Sequence variants of a minibinder against a FeoA-like protein

The target is a FeoA-like protein from Pseudomonadota.

Target sequence: MPSKTFDGSDASSAHTPLHRLPKGSRARVVEIAASALFGDMDDQVTLRLKELGFLPGATLQVIGFGLFGTDPIAVRINGTKFGLRRAEAEKVLAILHSA

Starting minibinder sequence: MEELKRVLKELIEVLEEAIKNAKDEEDREEHETVKRDIEKILADPEKYKRMREEVIAHYKLQFFNDPFWGIDPRVKEWIRKLIKALQ

Here is the predicted structure of the unmutated complex.
């Protein structure tokens, strides 16, 4: 289905995981979701992300992706650049701002 | 160039150990991703030595701005050695 089969994310723009945001985009953090990937450490990962500034209402910009097109996801938040692993970025739910 | 190749080969071996001893799927997948990237560097080390500023920036961001848990500390130490070998 080549022409009009888009990714379908337009209708669900309210909550997009950070790793799925386009390079260069700006977004506003909604929440940090729990993840089974981290098991017992999930609360500590959440706390660490909050310490970095990933709080509801915070504005972030996706700077880019790693040299090899995967990890880390480079993000600027509160004037500081961070590299997030995909699993960490997956926890950050945001609303994409297109303008 | 021989030192860079030696470091890359040792790093791959450390990554293979971390993959073998991974505690869960996320831990394994993360180390496999790093290993795949290192293998790309080893496949064309002259290219990546010319791009050393980009490679160093990549790994400094990935491993030394710590929100990362689960990364094997030996992998981190060998990444430091890689950075030195690129300089």
């Amino acid at each position: 289905m080549p022409s009009k089969t888009f990714d379908g994310s337009d209708a669900s723009s309210a909550h997009t995981p950070l790793h799925r945001l386009p390079k260069g985009s700006r977004a506003r953090v909604v929440e940090i979701a729990a993840s089974a990937l981290f098991g017992d450490m999930d609360d500590q990962v959440t706390l660490r992300l909050k310490e970095l500034g990933f709080l509801p209402g915070a504005t972030l910009q996706v700077i880019g992706f790693g040299l090899f097109g995967t990890d880390p996801i480079a993000v600027r938040i509160n004037g500081t650049k961070f590299g997030l692993r995909r699993a960490e970025a997956e926890k950050v739910l945001a609303i994409l701002h297109s303008a | 160039m021989e030192e860079l190749k030696r470091v890359l080969k040792e790093l791959i071996e450390v990554l293979e150990e971390a993959i073998k001893n991974a505690k869960d799927e996320e831990d394994r997948e993360e180390h496999e991703t790093v290993k795949r990237d290192i293998e790309k560097i080893l496949a064309d080390p002259e290219k990546y030595k010319r791009m050393r500023e980009e490679v160093i920036a990549h790994y400094k961001l990935q491993f030394f701005n710590d929100p990362f848990w689960g990364i094997d500390p030996r992998v981190k130490e060998w990444i430091r050695k890689l950075i030195k070998a690129l300089q």

All structures and binding outcomes described here are computed predictions, not measurements.

(1) Glutamate 30, in binder helix 2, is changed to phenylalanine. The glutamate forms a salt bridge with target Arg85. When this change is introduced, the predicted complex is much tighter than that of the starting design. Phe30 lies against Arg85, and binder Glu25 and Glu26 gain contacts with target Leu37 and Phe38, respectively. The flat ring probably suits the arginine's broad surface and helps seat the helix. This variant becomes the current lead.

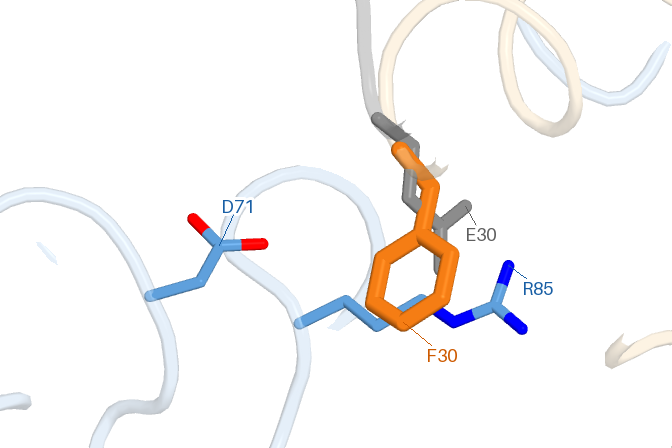
Glutamate 30 to phenylalanine beside target Asp71 and Arg85, with the old side chain in gray, the new one in orange and target residues in blue. Only one of the repeated predictions is pictured each time, with dashes for its possible hydrogen bonds; the text follows the consensus of the predictions, so the two can differ.

(2) Glutamate 26 to glutamine and aspartate 37 to proline, in helix 2, are combined with histidine 58 to arginine in helix 3. Glu26 touches target Leu37, Phe38 and Ala87 and pairs with Arg85, Asp37 touches target Phe68, and His58 lies along target Gly66 to Phe68, hydrogen-bonding to the Leu67 backbone. Predicted affinity is far lower than that of the current lead, which is retained. The variant cannot be placed reliably on the target, so its contacts are unknown. Proline may disrupt the helix, but any of the changes could be responsible.

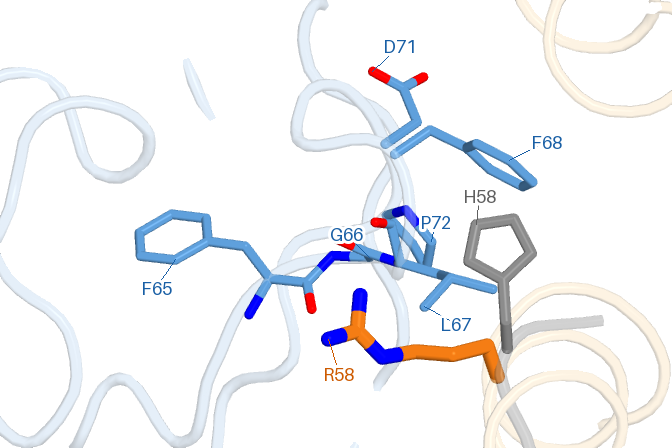
Histidine 58 to arginine, with the variant superimposed on the earlier design's pose, near target Gly66, Leu67, Phe68 and Pro72.

(3) Binder phenylalanine 68, a loop residue touching target Val45, Arg48, Leu49 and Glu88, is changed to lysine. The change is predicted to be neutral and is not kept. Lys68 hydrogen-bonds to the backbone of target Gly83, while neighboring binder residues exchange some polar contacts for others. This rearrangement may offset the lost aromatic packing.

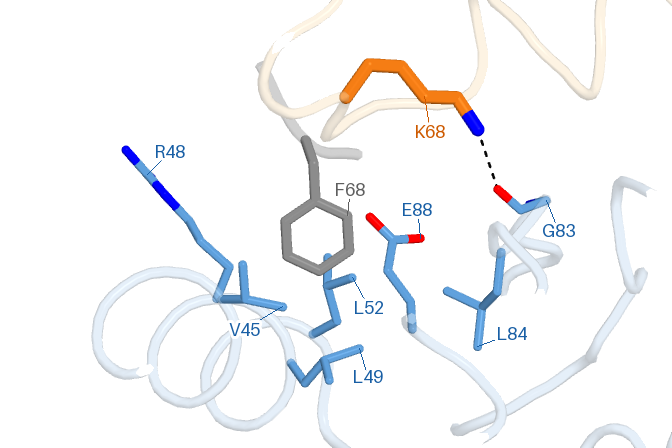
Binder phenylalanine 68 to lysine, with target Val45, Arg48, Leu49, Gly83 and Glu88.

(4) Glutamate 25, which rests on target Leu37 at the start of helix 2, is changed to proline. Modelled binding is essentially unchanged, and the current lead stands. Pro25 only grazes Leu37, suggesting that this side-chain contact matters little. Proline is also generally tolerated in the first turn of a helix.

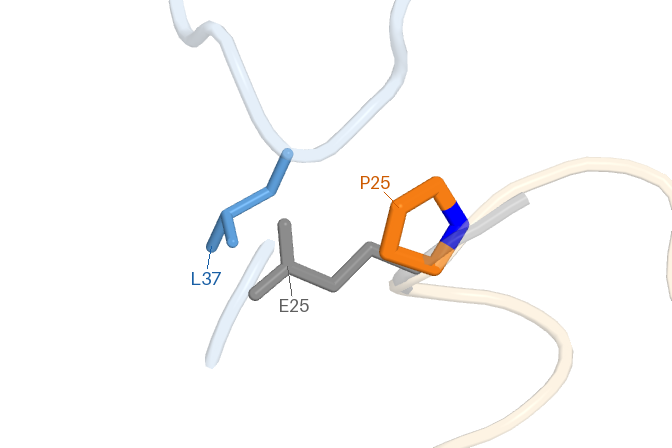
Glutamate 25 to proline beside target Leu37.

(5) Aspartate 24, in the loop before helix 2, is changed to asparagine. The aspartate makes only glancing contact with target Leu37 and Phe38. With this change, the complex is predicted to be tighter. Asn24 packs against Phe38 and hydrogen-bonds to its backbone, and binder Glu25 gains a main-chain hydrogen bond with Leu37. Unlike a carboxylate, the neutral amide can donate a hydrogen bond, and it probably sits more easily beside these nonpolar residues. The change is carried forward.

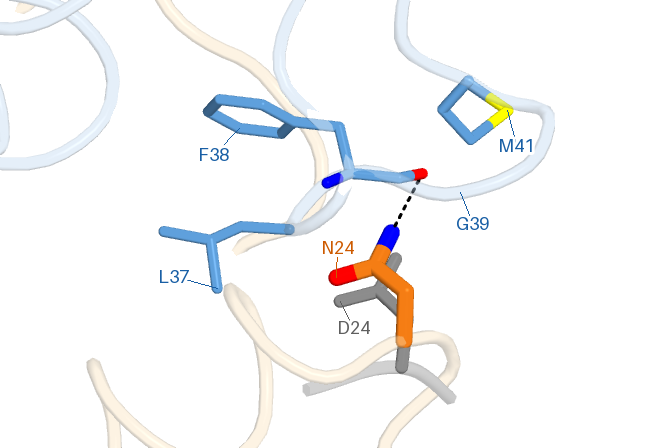
Aspartate 24 to asparagine, with target Leu37, Phe38, Gly39 and Met41.

(6) Lysine 40, in helix 2 against target Phe68, is changed to arginine. Computed affinity appears the same as that of the current lead, so lysine stays. Arg40 keeps the contact, probably because either long side chain can lie along the ring. Binder Asn65 gains a hydrogen bond to the backbone of target Lys81, without evident benefit.

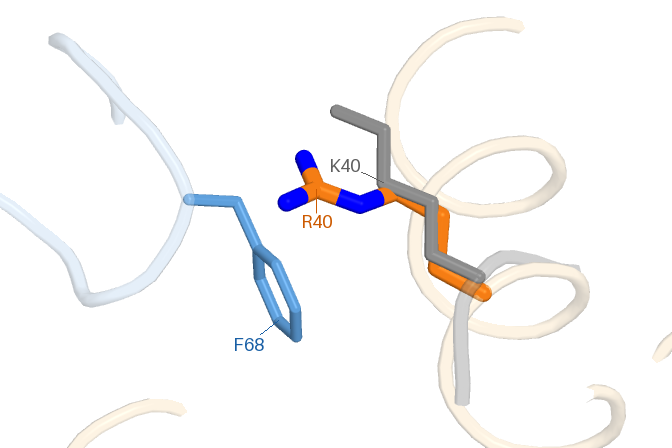
Lysine 40 to arginine beside target Phe68.

(7) Glutamate 26 to alanine is combined with two binder loop changes, aspartate 66 to glycine and phenylalanine 68 to glutamine. Glu26 touches target Leu37, Phe38 and Ala87 and pairs with Arg85, Asp66 grazes target Gly83, and binder Phe68 now rests on target Glu88. The combination is a predicted improvement. Ala26 loses the salt bridge but stays against Leu37 and Phe38, and its backbone hydrogen-bonds to Arg85, which now pairs with binder Asp27. Gly66 and Gln68 scarcely reach the target, while binder Leu61 gains packing with target Lys81 and Phe82. The small alanine may let helix 2 settle more closely, although no single change can be credited. All three are carried forward.

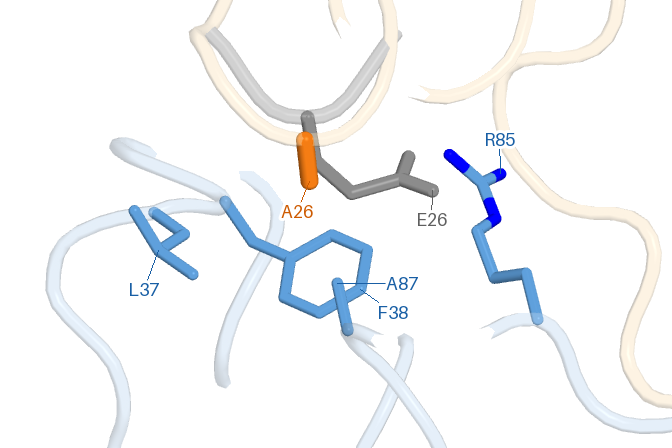
Glutamate 26 to alanine, with target Leu37, Phe38, Arg85 and Ala87.

(8) Tryptophan 69, a loop residue touching target Met41, Val45 and Arg48, is changed to methionine. Modelled binding is improved. Met69 contacts target Gln44, Val45 and Arg48 and keeps a backbone hydrogen bond to target Arg85. The backbone of binder Pro67 regains a bond to Arg48 that is absent in variant 7. A slimmer, flexible hydrophobic side chain may fit this helical surface better than the rigid indole. This variant becomes the current lead.

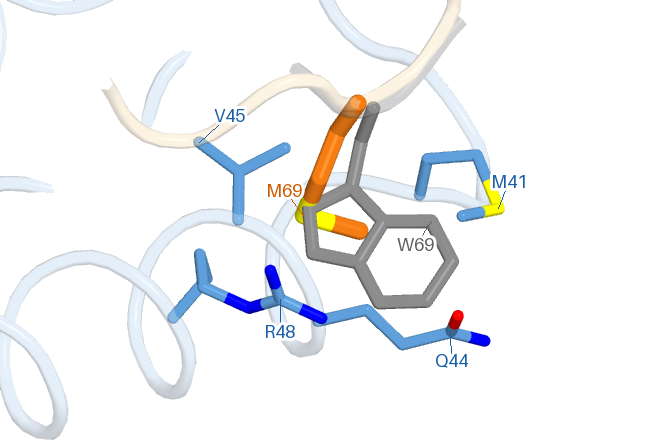
Tryptophan 69 to methionine, with target Met41, Gln44, Val45 and Arg48.

(9) Asparagine 65, in the loop after helix 3, is changed to glutamate. Its side chain hydrogen-bonds to the backbone of target Lys81, and its main chain to that of target Gly83. When glutamate is introduced, the predicted complex is about as tight as before, and the change is not kept. Only the Gly83 bond persists, suggesting that the Lys81 bond adds little.

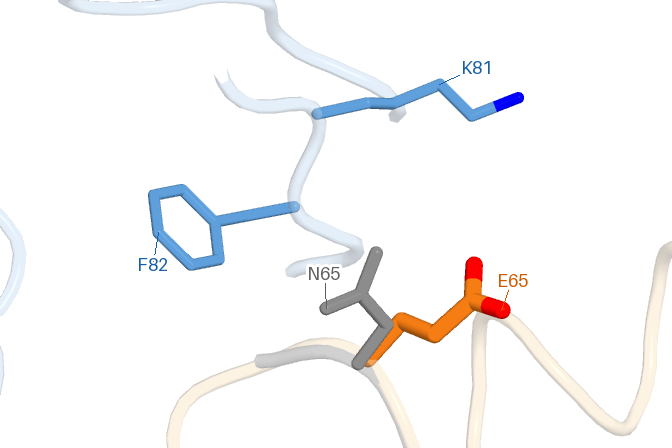
Asparagine 65 to glutamate beside target Lys81 and Phe82.

(10) Leucine 61 to tyrosine and glutamine 62 to aspartate, in helix 3, accompany proline 67 to threonine in the following loop. Leu61 covers target Pro72, Ala74 and Lys81 to Gly83, Gln62 touches Pro72, and Pro67 meets target Leu52, Leu84 and Glu88. Predicted affinity is lower than that of the current lead, which is retained. Tyr61 loses Ala74, and Asp62 sits near the negative charge of target Asp71. Thr67 hydrogen-bonds to Glu88 and trades packing with Leu52 and Leu84 for target Arg48 and Leu49. Charge repulsion and poorer nonpolar fit are both plausible causes but cannot be separated.

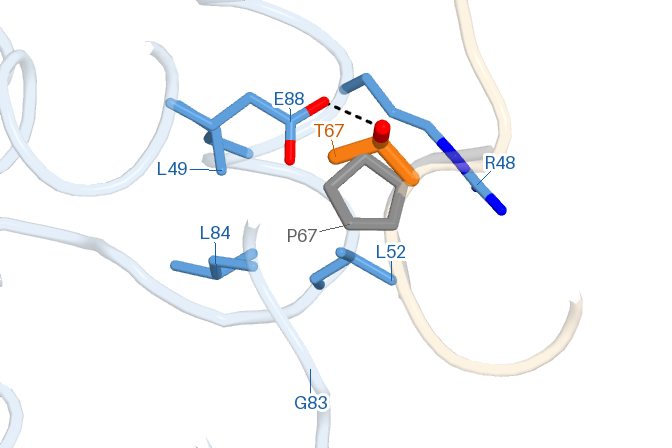
Proline 67 to threonine, with target Arg48, Leu49, Leu52, Leu84 and Glu88.

(11) Alanine 26, which sits against target Leu37 and Phe38 and bonds through its backbone to Leu37 and Arg85, is changed to isoleucine. The change is predicted to be a large setback and is dropped. Ile26 additionally reaches target Ala87, but both hydrogen bonds disappear, as do those from binder Asn24 and Glu25. The branched side chain probably pushes this whole segment out of position.

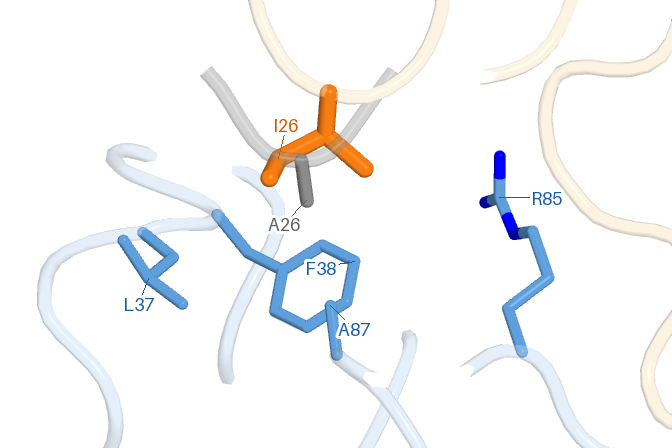
Alanine 26 to isoleucine, with target Leu37, Phe38, Arg85 and Ala87.

(12) Asparagine 65, bonded to the backbones of target Lys81 and Gly83, is changed to glutamine. Computed binding is about the same, and the current lead stands. The longer amide loses the Lys81 bond but keeps the main-chain link to Gly83, which presumably depends little on side-chain length.

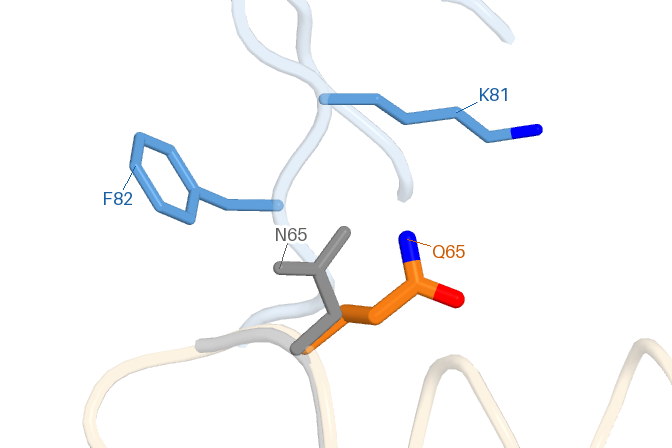
Asparagine 65 to glutamine beside target Lys81 and Phe82.

(13) Lysine 40, lying against target Phe68, is changed to methionine. With this change, the modelled complex is neither tighter nor weaker, so lysine stays. Met40 keeps the ring contact, and binder Thr33 now touches target Asp71. Together with variant 6, this suggests that the contact relies on the side chain's nonpolar stretch and needs no charge.

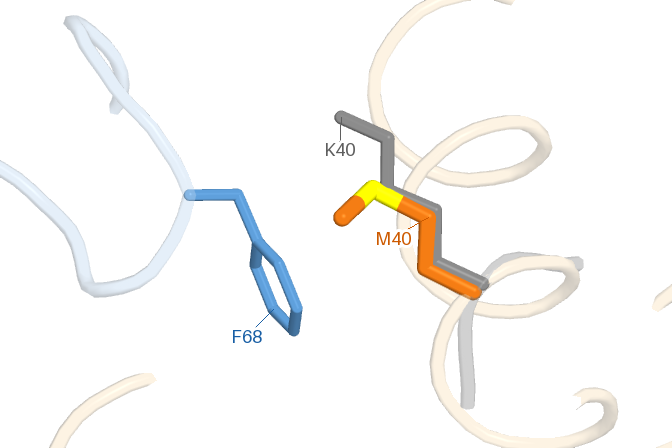
Lysine 40 to methionine beside target Phe68.

(14) Asparagine 65, the loop's link to target Lys81 and Gly83, is changed to serine. Predicted affinity roughly matches that of the current lead, which is retained. The serine hydroxyl bonds to the Gly83 backbone in place of the earlier links, which may be enough to hold the loop against the target strand.

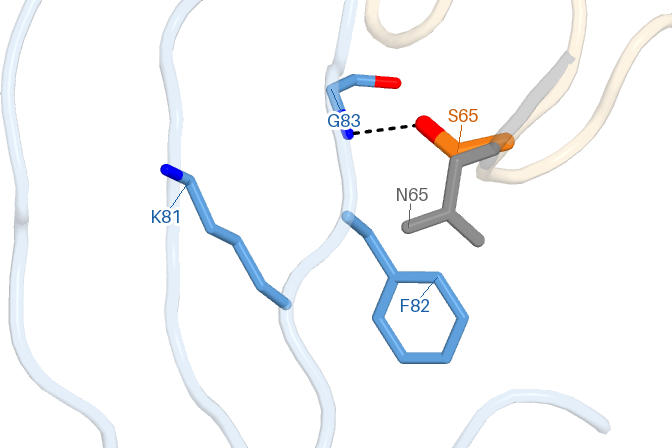
Asparagine 65 to serine, with target Lys81, Phe82 and Gly83.

(15) Alanine 26, in contact with target Leu37, Phe38 and Arg85, is changed to phenylalanine. The change is expected to weaken binding greatly and is not kept. Phe26 touches Phe38, Arg85 and target Ala87 but leaves Leu37, and binder residues 24 to 26 again lose their hydrogen bonds to the target. The site appears to admit alanine or a flexible glutamate, but not branched or rigid bulk.

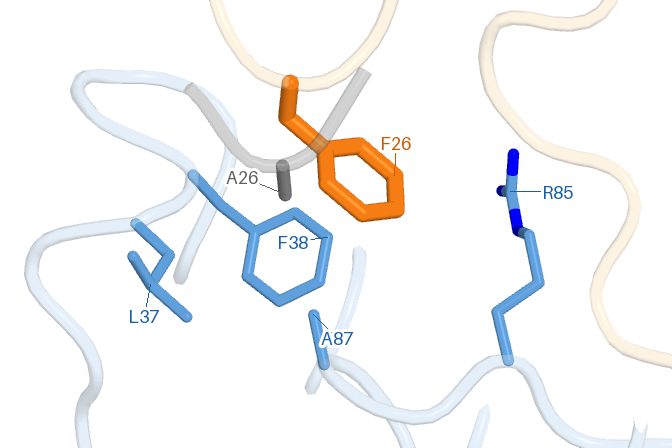
Alanine 26 to phenylalanine, with target Leu37, Phe38, Arg85 and Ala87.

(16) Helix 2 receives aspartate 27 to glutamate, glutamate 29 to phenylalanine and phenylalanine 30 to isoleucine. Asp27 and Glu29 form salt bridges with target Arg85 and Arg86, respectively, and Phe30 rests on Arg85. Modelled binding is reduced, and the current lead stands. Both salt bridges are lost, along with the bond from binder Ala26 to Arg85. Ile30 touches Arg85 and target Phe38, and binder Met69 and Ile71 gain contacts, but these apparently fail to compensate. The cost of each change is unresolved.

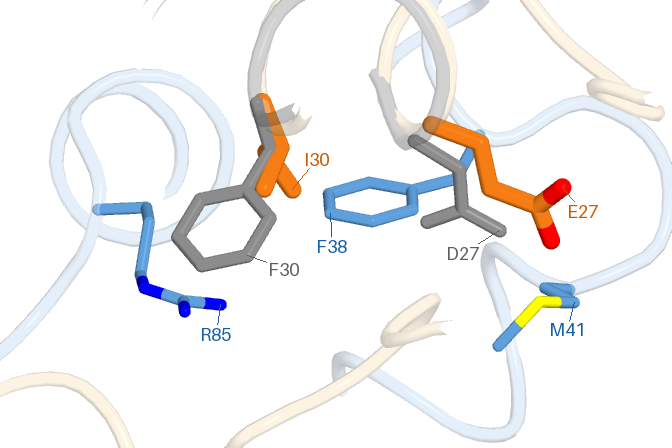
Phenylalanine 30 to isoleucine and aspartate 27 to glutamate, with target Phe38, Met41 and Arg85.

(17) Asparagine 65, hydrogen-bonded to target Lys81 and Gly83, is changed to glycine. When the side chain is removed, the predicted complex is about equally tight, and the change is not kept. Gly65 retains only the main-chain bond to Gly83, further suggesting that the side chain is dispensable.

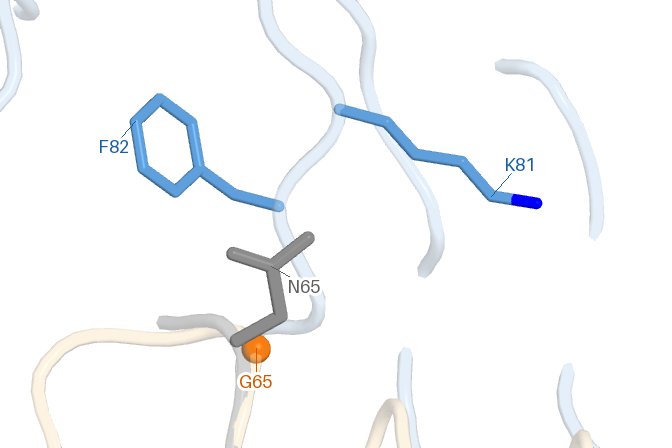
Asparagine 65 to glycine beside target Lys81 and Phe82.

(18) Aspartate 27 to proline, in helix 2, is combined with tyrosine 48 to tryptophan and leucine 61 to proline, in helix 3. Asp27 pairs with target Arg85, Tyr48 touches target Leu67 and Phe68, and Leu61 covers target Pro72, Ala74 and Lys81 to Gly83. Computed affinity is far below that of the current lead, which is retained. Trp48 keeps both neighbors, but the prolines hardly reach the target, removing the salt bridge and the leucine's broad packing. These losses, perhaps with distortion of helix 3, are the likeliest explanation, though none is tested alone.

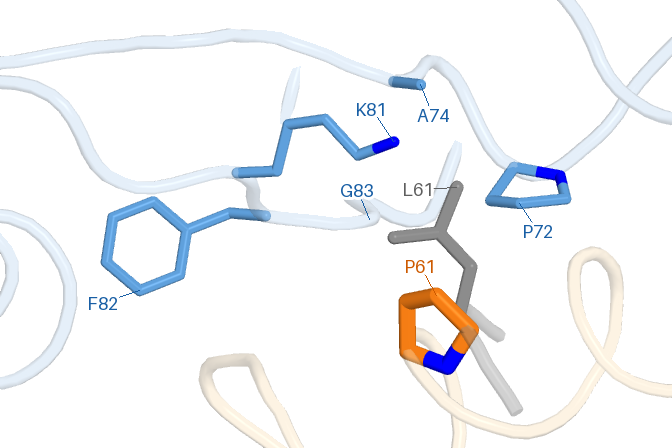
Leucine 61 to proline, with target Pro72, Ala74, Lys81, Phe82 and Gly83.

(19) Asparagine 65, which bonds to the target strand at Lys81 and Gly83, is changed to lysine. The change is predicted to make little difference and is not kept. Lys65 preserves the main-chain bond to Gly83 and loses the bond to Lys81. Because glutamate behaves alike, charge seems unimportant here.

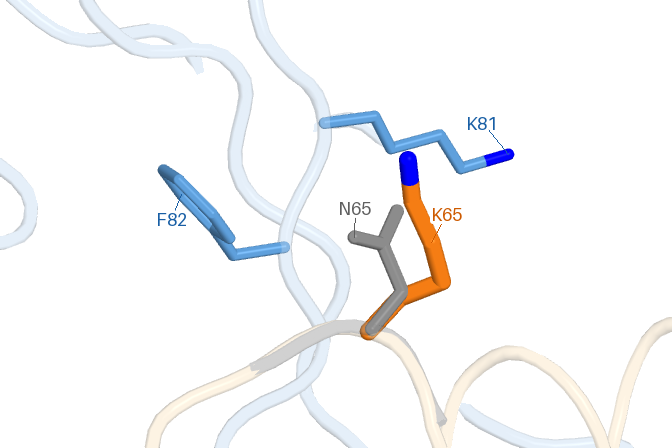
Asparagine 65 to lysine beside target Lys81 and Phe82.

The best design overall is variant 8, which has a confidently modelled interface and is predicted to bind far better than the starting design. It differs from the start by Asn24, Ala26, Phe30, Gly66, Gln68 and Met69.

Final sequence: MEELKRVLKELIEVLEEAIKNAKNEADREFHETVKRDIEKILADPEKYKRMREEVIAHYKLQFFNGPQMGIDPRVKEWIRKLIKALQ

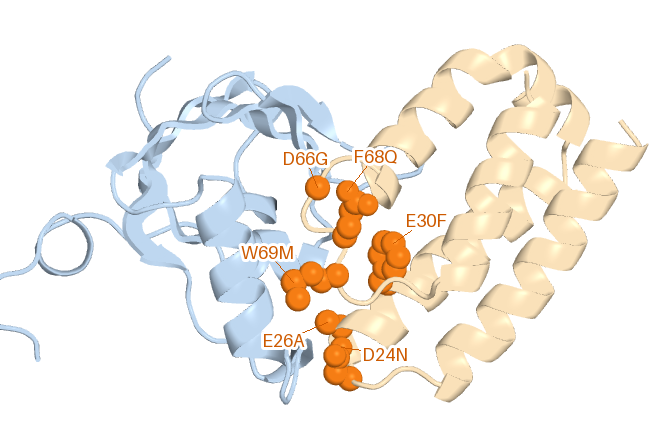
The whole final complex, with the target in pale blue, the binder in pale orange and side chains that differ from the start as orange spheres.

The predictions favor a binder that brings the start of helix 2 close enough to hydrogen-bond with the backbones of target Leu37 and Phe38. This is best served by a neutral amide at binder position 24 and a small side chain at 26. An aromatic ring at 30, against target Arg85, gives the largest predicted gain, and acidic residues at 27 and 29 appear useful as partners for target Arg85 and Arg86.

Elsewhere the favored contacts are largely nonpolar. Binder Leu61 covers target Pro72 and the adjacent strands, Pro67 meets target Leu52 and Leu84, and a flexible methionine at 69 is preferred over tryptophan beside target Val45 and Arg48. Binder Ile41, Tyr48, Val55 and His58 surround target Leu67 and Phe68, although their individual contributions are untested. Binder positions 25, 40, 65 and 68 tolerate the replacements tried. The predictions most clearly disfavor branched or aromatic bulk at 26. On the weaker evidence of combined changes, they also disfavor an acid at 62 near target Asp71 and prolines at helical positions 27, 37 and 61.